Antibody variants against a Streptomyces DUF4279 protein

The target was a DUF4279 domain-containing protein from Streptomyces: MQWDHEEGTWAETGVQLVVRKADLDPSLLAEVIRTPPTSLSVPDADSRRAGQPQEGVWSLAVHKRYPGGVNEQFLELLTQIEPYSSEINHLAAQGYEVTISVTGFVGNGSSFTLTPDVVSRMAALNVPLTVSPSTSDR

The starting binder was an antibody Fv: VH: QVQLVQSGAEVKKPGSSVKVSCKASGYTFTSYYLHWVRQAPGQGLEWMGIIYPISGYAYYNQRFKGRVTITADESTSTAYMELSSLRSEDTAVYYCARNDYKTWALVYWGQGTLVTVSS VL: DIVMTQTPLSLSVTPGQPASISCRSSQSRLAKYLSSFLHWYLQKPGQSPQLLIYKASNRASGVPDRFSGSGSGTDFTLKISRVEAEDVGVYYCMQSLYFPYTFGQGTKLEIK

Predicted complex (target, then binder):
């Protein structure tokens, strides 16, 4: 089975703080954001030769495989990053693209719900939210 | 002074579980990540995972997939590492350690807890 | 995973003589950042590990100045200018650049 049995909810969800820049500097991010990344990548020189610019990507992901909800994943991410919200916002002035991403598998009529508290605290972070659903055709 | 004091040595049978405690003092427990590292006899150090105590969210070394659970109790300033389905190769000294935010080095270490798994 | 490879795995040194331990990272793409996340530990017999050097070259508090760290890219070195009896133990390099954090295999230092 590709995802959670419960109807009307997203499956295998994750919420991430994602920081991107072509010349991303992990040591700068470690001093600025006092949270460890869960994923880190930088451009492969061979991949850049293929003609597509590649960005360094630093991410802090929150997953609960089951039965975690997206709202609870947001609460956890906010707990980890809100102390550094001003530092996070200053990264954009230094040429970093900073977003929060929601991912997960969706079926017909599935949804997730964010509470007003989460929506308000997300707005205060002043960081774009990107929602990236995946469908299972199996 | 930052101190990490661990529970005492344990002897376990294969297939059982062990839960090691790490009591922190001398700093604000919820403000720092806490790590677990183990060392089998005659072998090197192996990082097991990290916990953020205010939320209780933990990240694990995938080598322990599904067998290790790291938890924290804010009210007692104590972290726990539980390892299930024990085997003889899990015989090791288990350490808790706290990092420093400027360096992300493991600066403060517990005294270690010997867990012996034998039939 | 980033593999940290130490050489030698064992050293036997006459007191007062120098010692040198190498640590090499398998990670080449991020190597220019690794010095900010490369640390050295000493584990004396029967004790917990203790931090000696952080960020490749900075001595931790209370560490004697006969210990020094250097290196960049994938290659790092810990040096002891004059080995003393109290320096006996196992030395580990460790990277904290990204998960899982990994240690070198360790280098056992003994006195002749």
């Amino acid at each position: 089975m590709q995802w959670d049995h419960e109807e009307g909810t997203w499956a295998e969800t994750g919420v991430q703080l994602v920081v991107r820049k072509a010349d991303l500097d992990p040591s700068l991010l470690a001093e600025v954001i006092r949270t460890p990344p869960t994923s880190l990548s930088v451009p492969d020189a061979d991949s850049r030769r293929a003609g597509q610019p590649q960005e360094g990507v630093w991410s802090l992901a929150v997953h609960k495989r089951y039965p975690g909800g997206v709202n609870e994943q947001f609460l956890e991410l906010l707990t980890q990053i809100e102390p550094y919200s001003s530092e996070i916002n200053h990264l954009a002035a230094q040429g970093y693209e900073v977003t929060i991403s929601v991912t997960g598998f969706v079926g017909n009529g599935s949804s997730f719900t964010l509470t007003p508290d989460v929506v308000s605290r997300m707005a205060a972070l002043n960081v774009p939210l990107t929602v990236s659903p995946s469908t299972s055709d199996r | 002074q930052v101190q990490l004091v661990q529970s005492g040595a344990e002897v376990k049978k294969p297939g059982s579980s062990v839960k090691v405690s790490c009591k922190a003092s001398g700093y604000t427990f919820t403000s720092y990540y806490l790590h677990w590292v183990r060392q089998a006899p005659g072998q090197g150090l192996e990082w097991m995972g990290i916990i953020y105590p205010i939320s209780g969210y933990a990240y694990y070394n995938q080598r322990f997939k599904g067998r290790v659970t790291i938890t924290a109790d804010e009210s007692t300033s104590t972290a726990y590492m539980e390892l299930s389905s024990l085997r003889s190769e899990d015989t090791a000294v288990y350490y808790c350690a706290r990092n420093d935010y400027k360096t992300w080095a493991l600066v403060y270490w517990g005294q270690g807890t010997l867990v012996t798994v034998s039939s | 995973d980033i593999v940290m490879t130490q050489t030698p795995l064992s050293l036997s040194v006459t007191p007062g003589q120098p010692a040198s331990i190498s640590c090499r990272s398998s990670q080449s793409r991020l190597a220019k950042y690794l010095s900010s996340f490369l640390h050295w530990y000493l584990q004396k017999p029967g004790q917990s590990p203790q931090l000696l050097i952080y960020k490749a070259s900075n001595r931790a508090s209370g560490v004697p100045d006969r210990f020094s760290g250097s290196g960049s890219g994938t290659d790092f070195t810990l040096k002891i200018s004059r080995v003393e009896a109290e320096d006996v133990g196992v030395y580990y390099c460790m990277q904290s650049l990204y998960f899982p954090y990994t240690f070198g295999q360790g280098t056992k230092l003994e006195i002749k």

The site centred on the target's R34–P37 loop and the T38–L40 strand that follows it. VH reached across to the L60–V62 strand and the helix bearing E76, T79 and Q80, while VL covered the helix around P26 and the loop holding V42 and D44. Numbering is sequential along each chain, and residues without a VH or VL label are the target's. Nothing here was measured: the structures were computed, and each outcome reflects how a model rated that variant's interface.

The first trial combined VH Y59→N and VL F99→M. The tyrosine lay against T38 and hydrogen-bonded to Q80 and the A61 backbone, while the phenylalanine touched P36 and T38. Predicted affinity fell sharply, leaving the starting design as the incumbent. No reliable pose emerged, though removing both rings around T38 may have been costly.

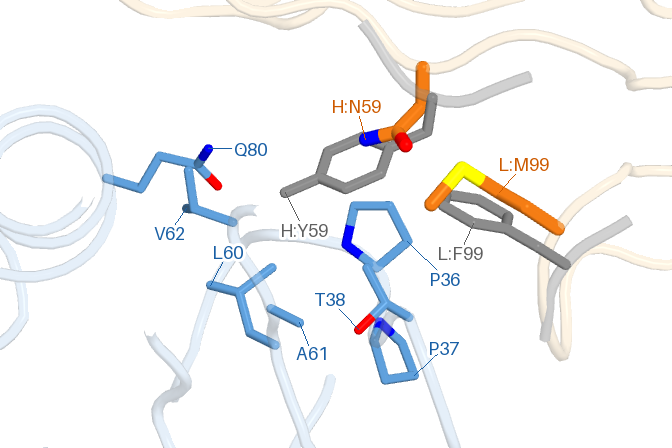
VH Y59→N and VL F99→M near P36, T38, A61 and Q80, with old side chains gray, new ones orange and target residues blue. Here and below, any dashes link polar atoms that lie close in one sampled model; a bond that most other predictions lack is treated as absent in the text.

Next came VL F37→Y, at a ring resting on P26, S27 and A30, and VL Y98→D, at one resting on L40. The pair badly underperformed in silico and could not be placed with confidence. Both changes brought polar groups to largely nonpolar contacts, so either could have been responsible.

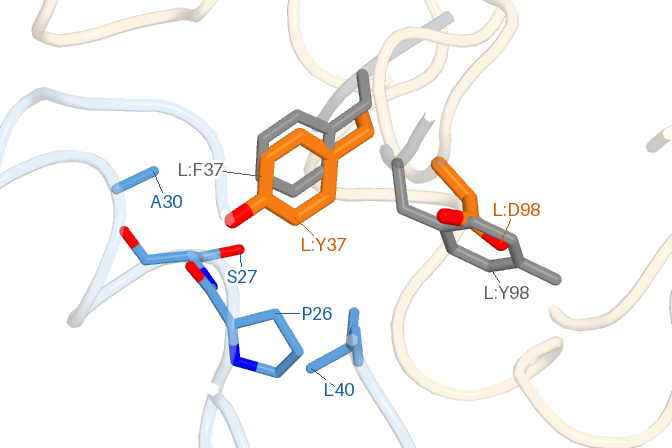
VL F37→Y and VL Y98→D with P26, S27, A30 and L40.

VL R29→Y replaced an arginine that formed a salt bridge with D44. This single change was predicted to impair binding severely. The pose was uncertain, but the simplest reading is that a neutral ring could not stand in for a positive charge beside the aspartate.

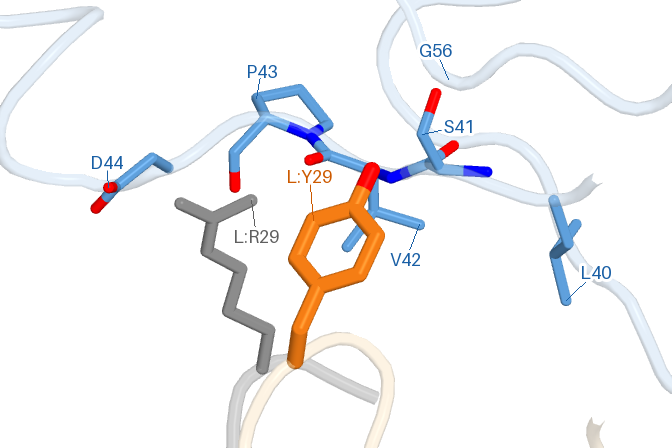
VL R29→Y laid onto the incumbent's pose, near V42 and D44.

VH Y57→W enlarged a residue that touched V62, K64 and E76 and hydrogen-bonded to the H63 backbone. Predicted affinity rose greatly, and the variant became the incumbent. The tryptophan kept V62 and E76 and reached P36, T38, L60 and Q80. Its broader ring probably filled the space between strands and helix better, outweighing the loss of the H63 bond and of the hydrogen bonds from VH Y59.

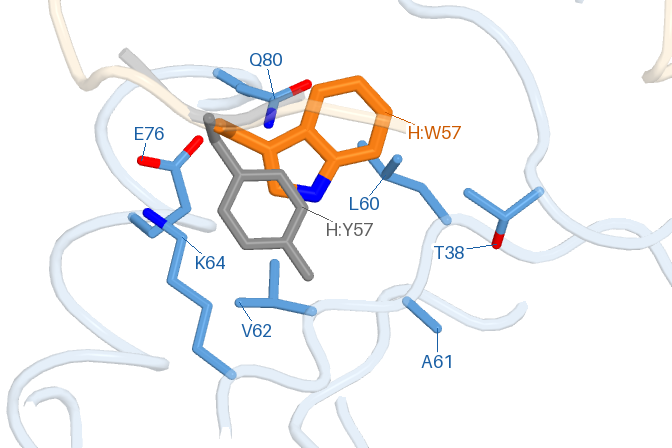
VH Y57→W among T38, L60, V62, E76 and Q80.

VH W57→Y, at that same broad contact, was then paired with VL Y98→M, over L40. The result was far inferior by the score. The restored tyrosine regained its H63 bond but gave up P36, T38, L60 and Q80, and the methionine only grazed L40. The reversion could account for the drop, so this said little about methionine.

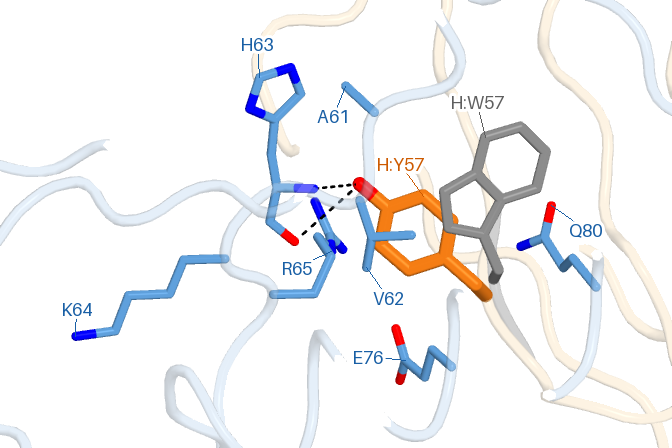
VH W57→Y beside V62, H63 and E76.

Another trial joined VH W57→Y to VL L30→F, altering the bridge from L60 to Q80 and a leucine lying on L40 and V42. The predicted effect was strongly negative, with no dependable pose. Losing the tryptophan was again a likely cause, which obscured any effect of the phenylalanine.

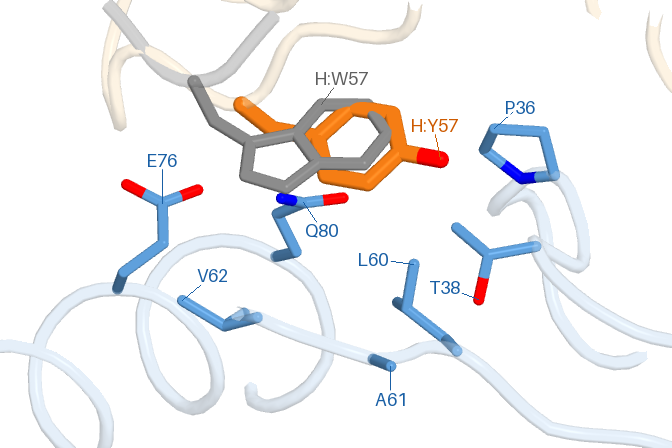
VH W57→Y laid onto the incumbent's pose, near L60, V62 and Q80.

VL L30→V, on its own, shortened the side chain over L40 and V42. Predicted affinity was essentially unchanged, and the leucine stayed. The valine just brushed V42, VL R29 lost a hydrogen bond to the V42 backbone, and VL Y33 picked up P43. Either the leucine's contacts mattered little or the rearrangement made up for them.

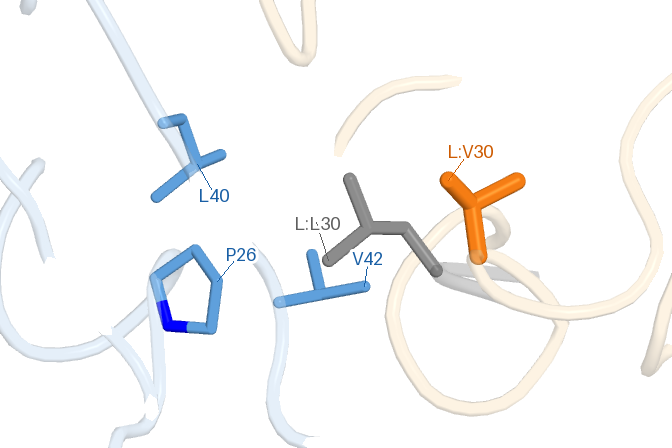
VL L30→V with P26, L40 and V42.

VH Y52→R came with VL R29→F. The tyrosine leaned on T79 and Q80, and the arginine now touched D44 and bonded to the V42 backbone. The variant underperformed heavily in silico and yielded no trustworthy contacts. An aromatic at VL 29 had already fared poorly alone, so the VH change could not be judged separately.

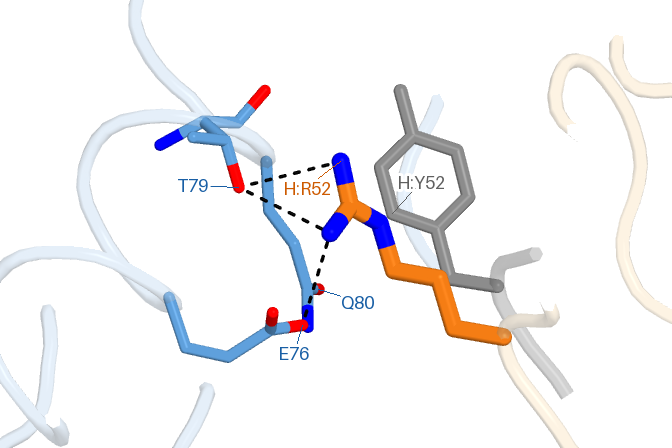
VH Y52→R beside E76, T79 and Q80.

VH Y33→N and VH S55→Y both involved the helix. The tyrosine hydrogen-bonded to Q80 while touching T35 and P36, and the serine hydrogen-bonded to E76. Together they were predicted to impair binding greatly. Without a credible pose, lost hydrogen bonds and crowding at VH 55 remained only possible explanations.

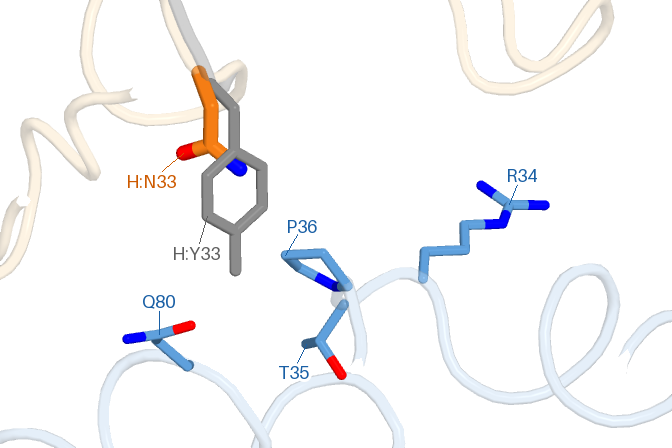
VH Y33→N laid onto the incumbent's pose, near T35, P36 and Q80.

VH W57→Y was next combined with VL R29→D, changing the ring on L60 and Q80 and the arginine by V42 and D44. Predicted affinity dropped steeply. The tyrosine's reach shrank to V62, E76 and the H63 backbone, and the aspartate scarcely met V42. Repulsion from D44 may have added to the cost of the smaller ring.

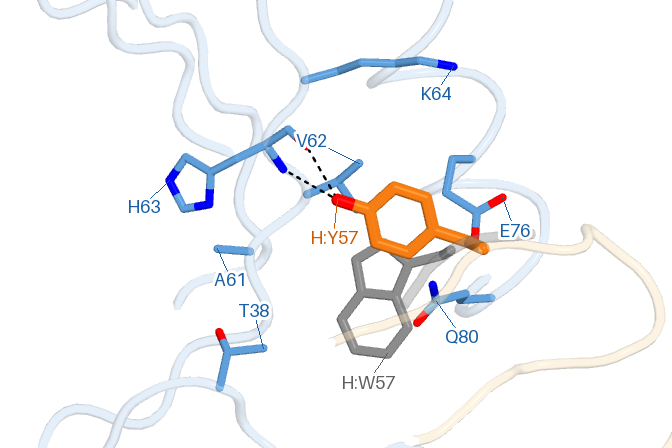
VH W57→Y with V62, H63, E76 and Q80.

VL Y98→M and VL Y101→L replaced tyrosines in CDR-L3, the former on L40 and the latter at the fringe of P36. This variant outperformed the incumbent in silico, and both changes were carried forward. The methionine lay along P37, S39 and L40, while the leucine made no lasting contact. VH W57 traded T38 for a hydrogen bond to the A61 backbone, and VH S55 exchanged its hydrogen bond for packing on E76 and T79. A flexible side chain may have followed the strand better, but the leucine could equally have helped by resettling the loop.

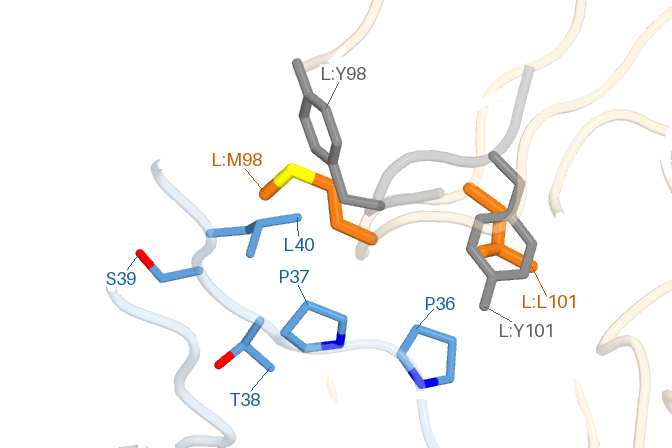
VL Y98→M and VL Y101→L along P36 to L40.

VH W57→Y was then tried with VL F99→L. The tryptophan held L60, V62, E76, Q80 and the A61 backbone, and the phenylalanine touched P36 and T38, with a main-chain hydrogen bond to P37. The predicted effect was negative. The leucine preserved those contacts and added packing on P37, whereas the tyrosine lost L60, A61 and Q80, making it the likelier cause.

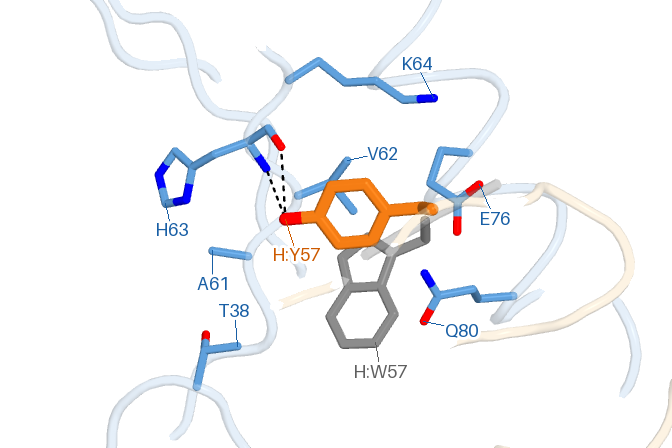
VH W57→Y near A61, V62, H63 and K64.

VL R29→E reversed the charge paired with D44, and VL M98→G removed the side chain along P37, S39 and L40. By the score, the combination was much inferior. The glutamate hardly reached V42, the glycine only skimmed P36 and P37, and VH W57 lost its A61 bond. The missing salt bridge and the missing packing could both have contributed.

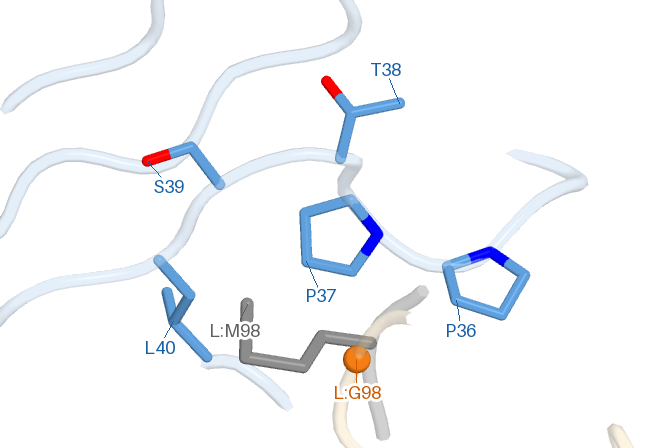
VL M98→G beside P37, S39 and L40.

VH S55→L accompanied VH W104→H. The serine sat against E76 and T79, while the tryptophan covered R34, T35 and P36 and bonded to the R34 backbone. Predicted affinity fell a long way. The Fv adopted a different pose, with the leucine on L40 and the histidine at E76 and Q80, suggesting that the original fit needed the large ring, the small serine or both.

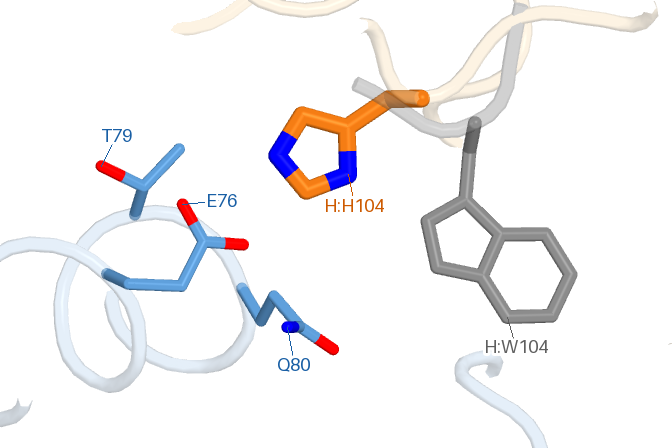
VH W104→H near E76, T79 and Q80, with the old binder laid onto the new pose.

VL F99→P changed the residue that touched P36 and T38 and bonded through its backbone to P37. It was predicted to impair binding substantially. The proline touched P37 and T38, but the main-chain bond vanished, as did the bonds from VH W57 to A61 and VH W104 to R34. Proline lacks an amide hydrogen and restricts the backbone, either of which could have upset this pairing.

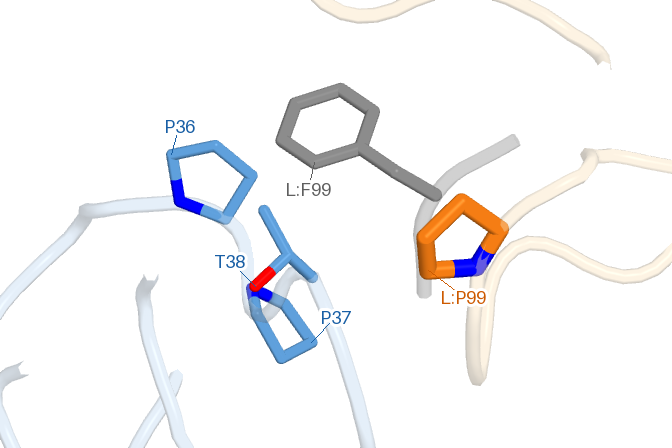
VL F99→P with P36, P37 and T38.

VH N99→F and VL F99→L followed. The asparagine had no persistent target contact, and the VL phenylalanine still lay on P36 and T38, bonded to P37. The pair was predicted to improve binding and gave a new incumbent. The VH phenylalanine met P36, and the leucine packed along P36 to T38 with the backbone bond intact. VH W104 gained A30 but lost its R34 hydrogen bond. Fuller nonpolar cover of the prolines is a plausible reason, though neither change was tested alone.

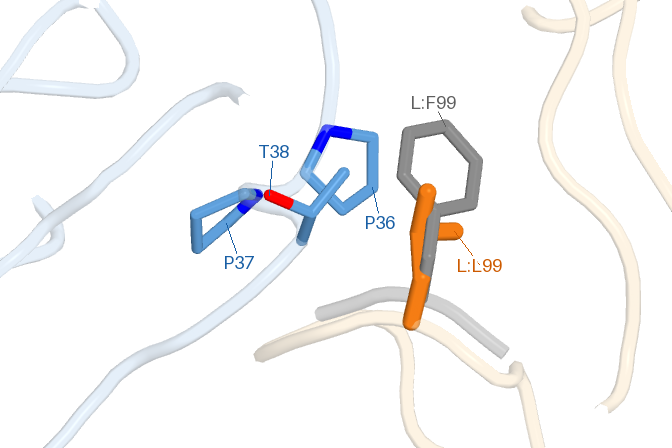
VL F99→L with P36, P37 and T38.

VH Y59→T trimmed a tyrosine that by now touched only T38. The predicted effect was about neutral, and the incumbent was kept. The threonine made only glancing contact with T38, so the ring apparently contributed little in this setting.

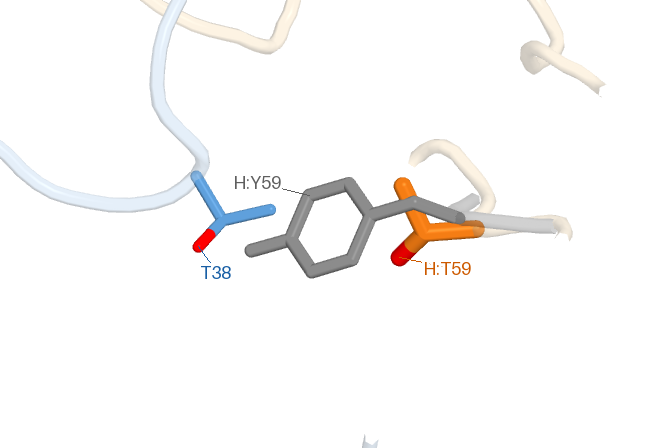
VH Y59→T beside T38.

The best design carried VH Y57→W and VH N99→F, with VL Y98→M, VL F99→L and VL Y101→L. It had a confidently modelled interface and far outperformed the start in silico: VH: QVQLVQSGAEVKKPGSSVKVSCKASGYTFTSYYLHWVRQAPGQGLEWMGIIYPISGWAYYNQRFKGRVTITADESTSTAYMELSSLRSEDTAVYYCARFDYKTWALVYWGQGTLVTVSS VL: DIVMTQTPLSLSVTPGQPASISCRSSQSRLAKYLSSFLHWYLQKPGQSPQLLIYKASNRASGVPDRFSGSGSGTDFTLKISRVEAEDVGVYYCMQSLMLPLTFGQGTKLEIK

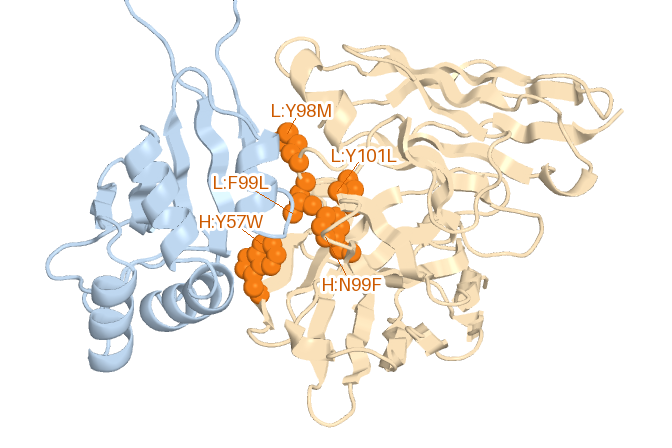
The final complex, with the target pale blue, the binder pale orange and side chains that differ from the start as orange spheres.

The predictions favored, most clearly, a tryptophan at VH 57 spanning T38, L60, V62 and the E76–Q80 helix. Along R34 to L40 they favored nonpolar cover from aromatic VH F99 and VH W104 and aliphatic VL M98 and VL L99, with VL L101 alongside, although that evidence came from paired changes. They also favored an arginine at VL 29 facing D44, and a backbone at VL 99 able to hydrogen-bond with P37. VH Y33, VH Y52, the small VH S55 and VL F37 seemed best retained, though each was altered only within an unfavorable pair, whereas VL 30 and VH 59 tolerated the smaller valine and threonine. The choices to avoid, on these predictions, were tyrosine at VH 57, aromatic or acidic residues at VL 29, proline at VL 99 and, less certainly, aspartate or glycine at VL 98.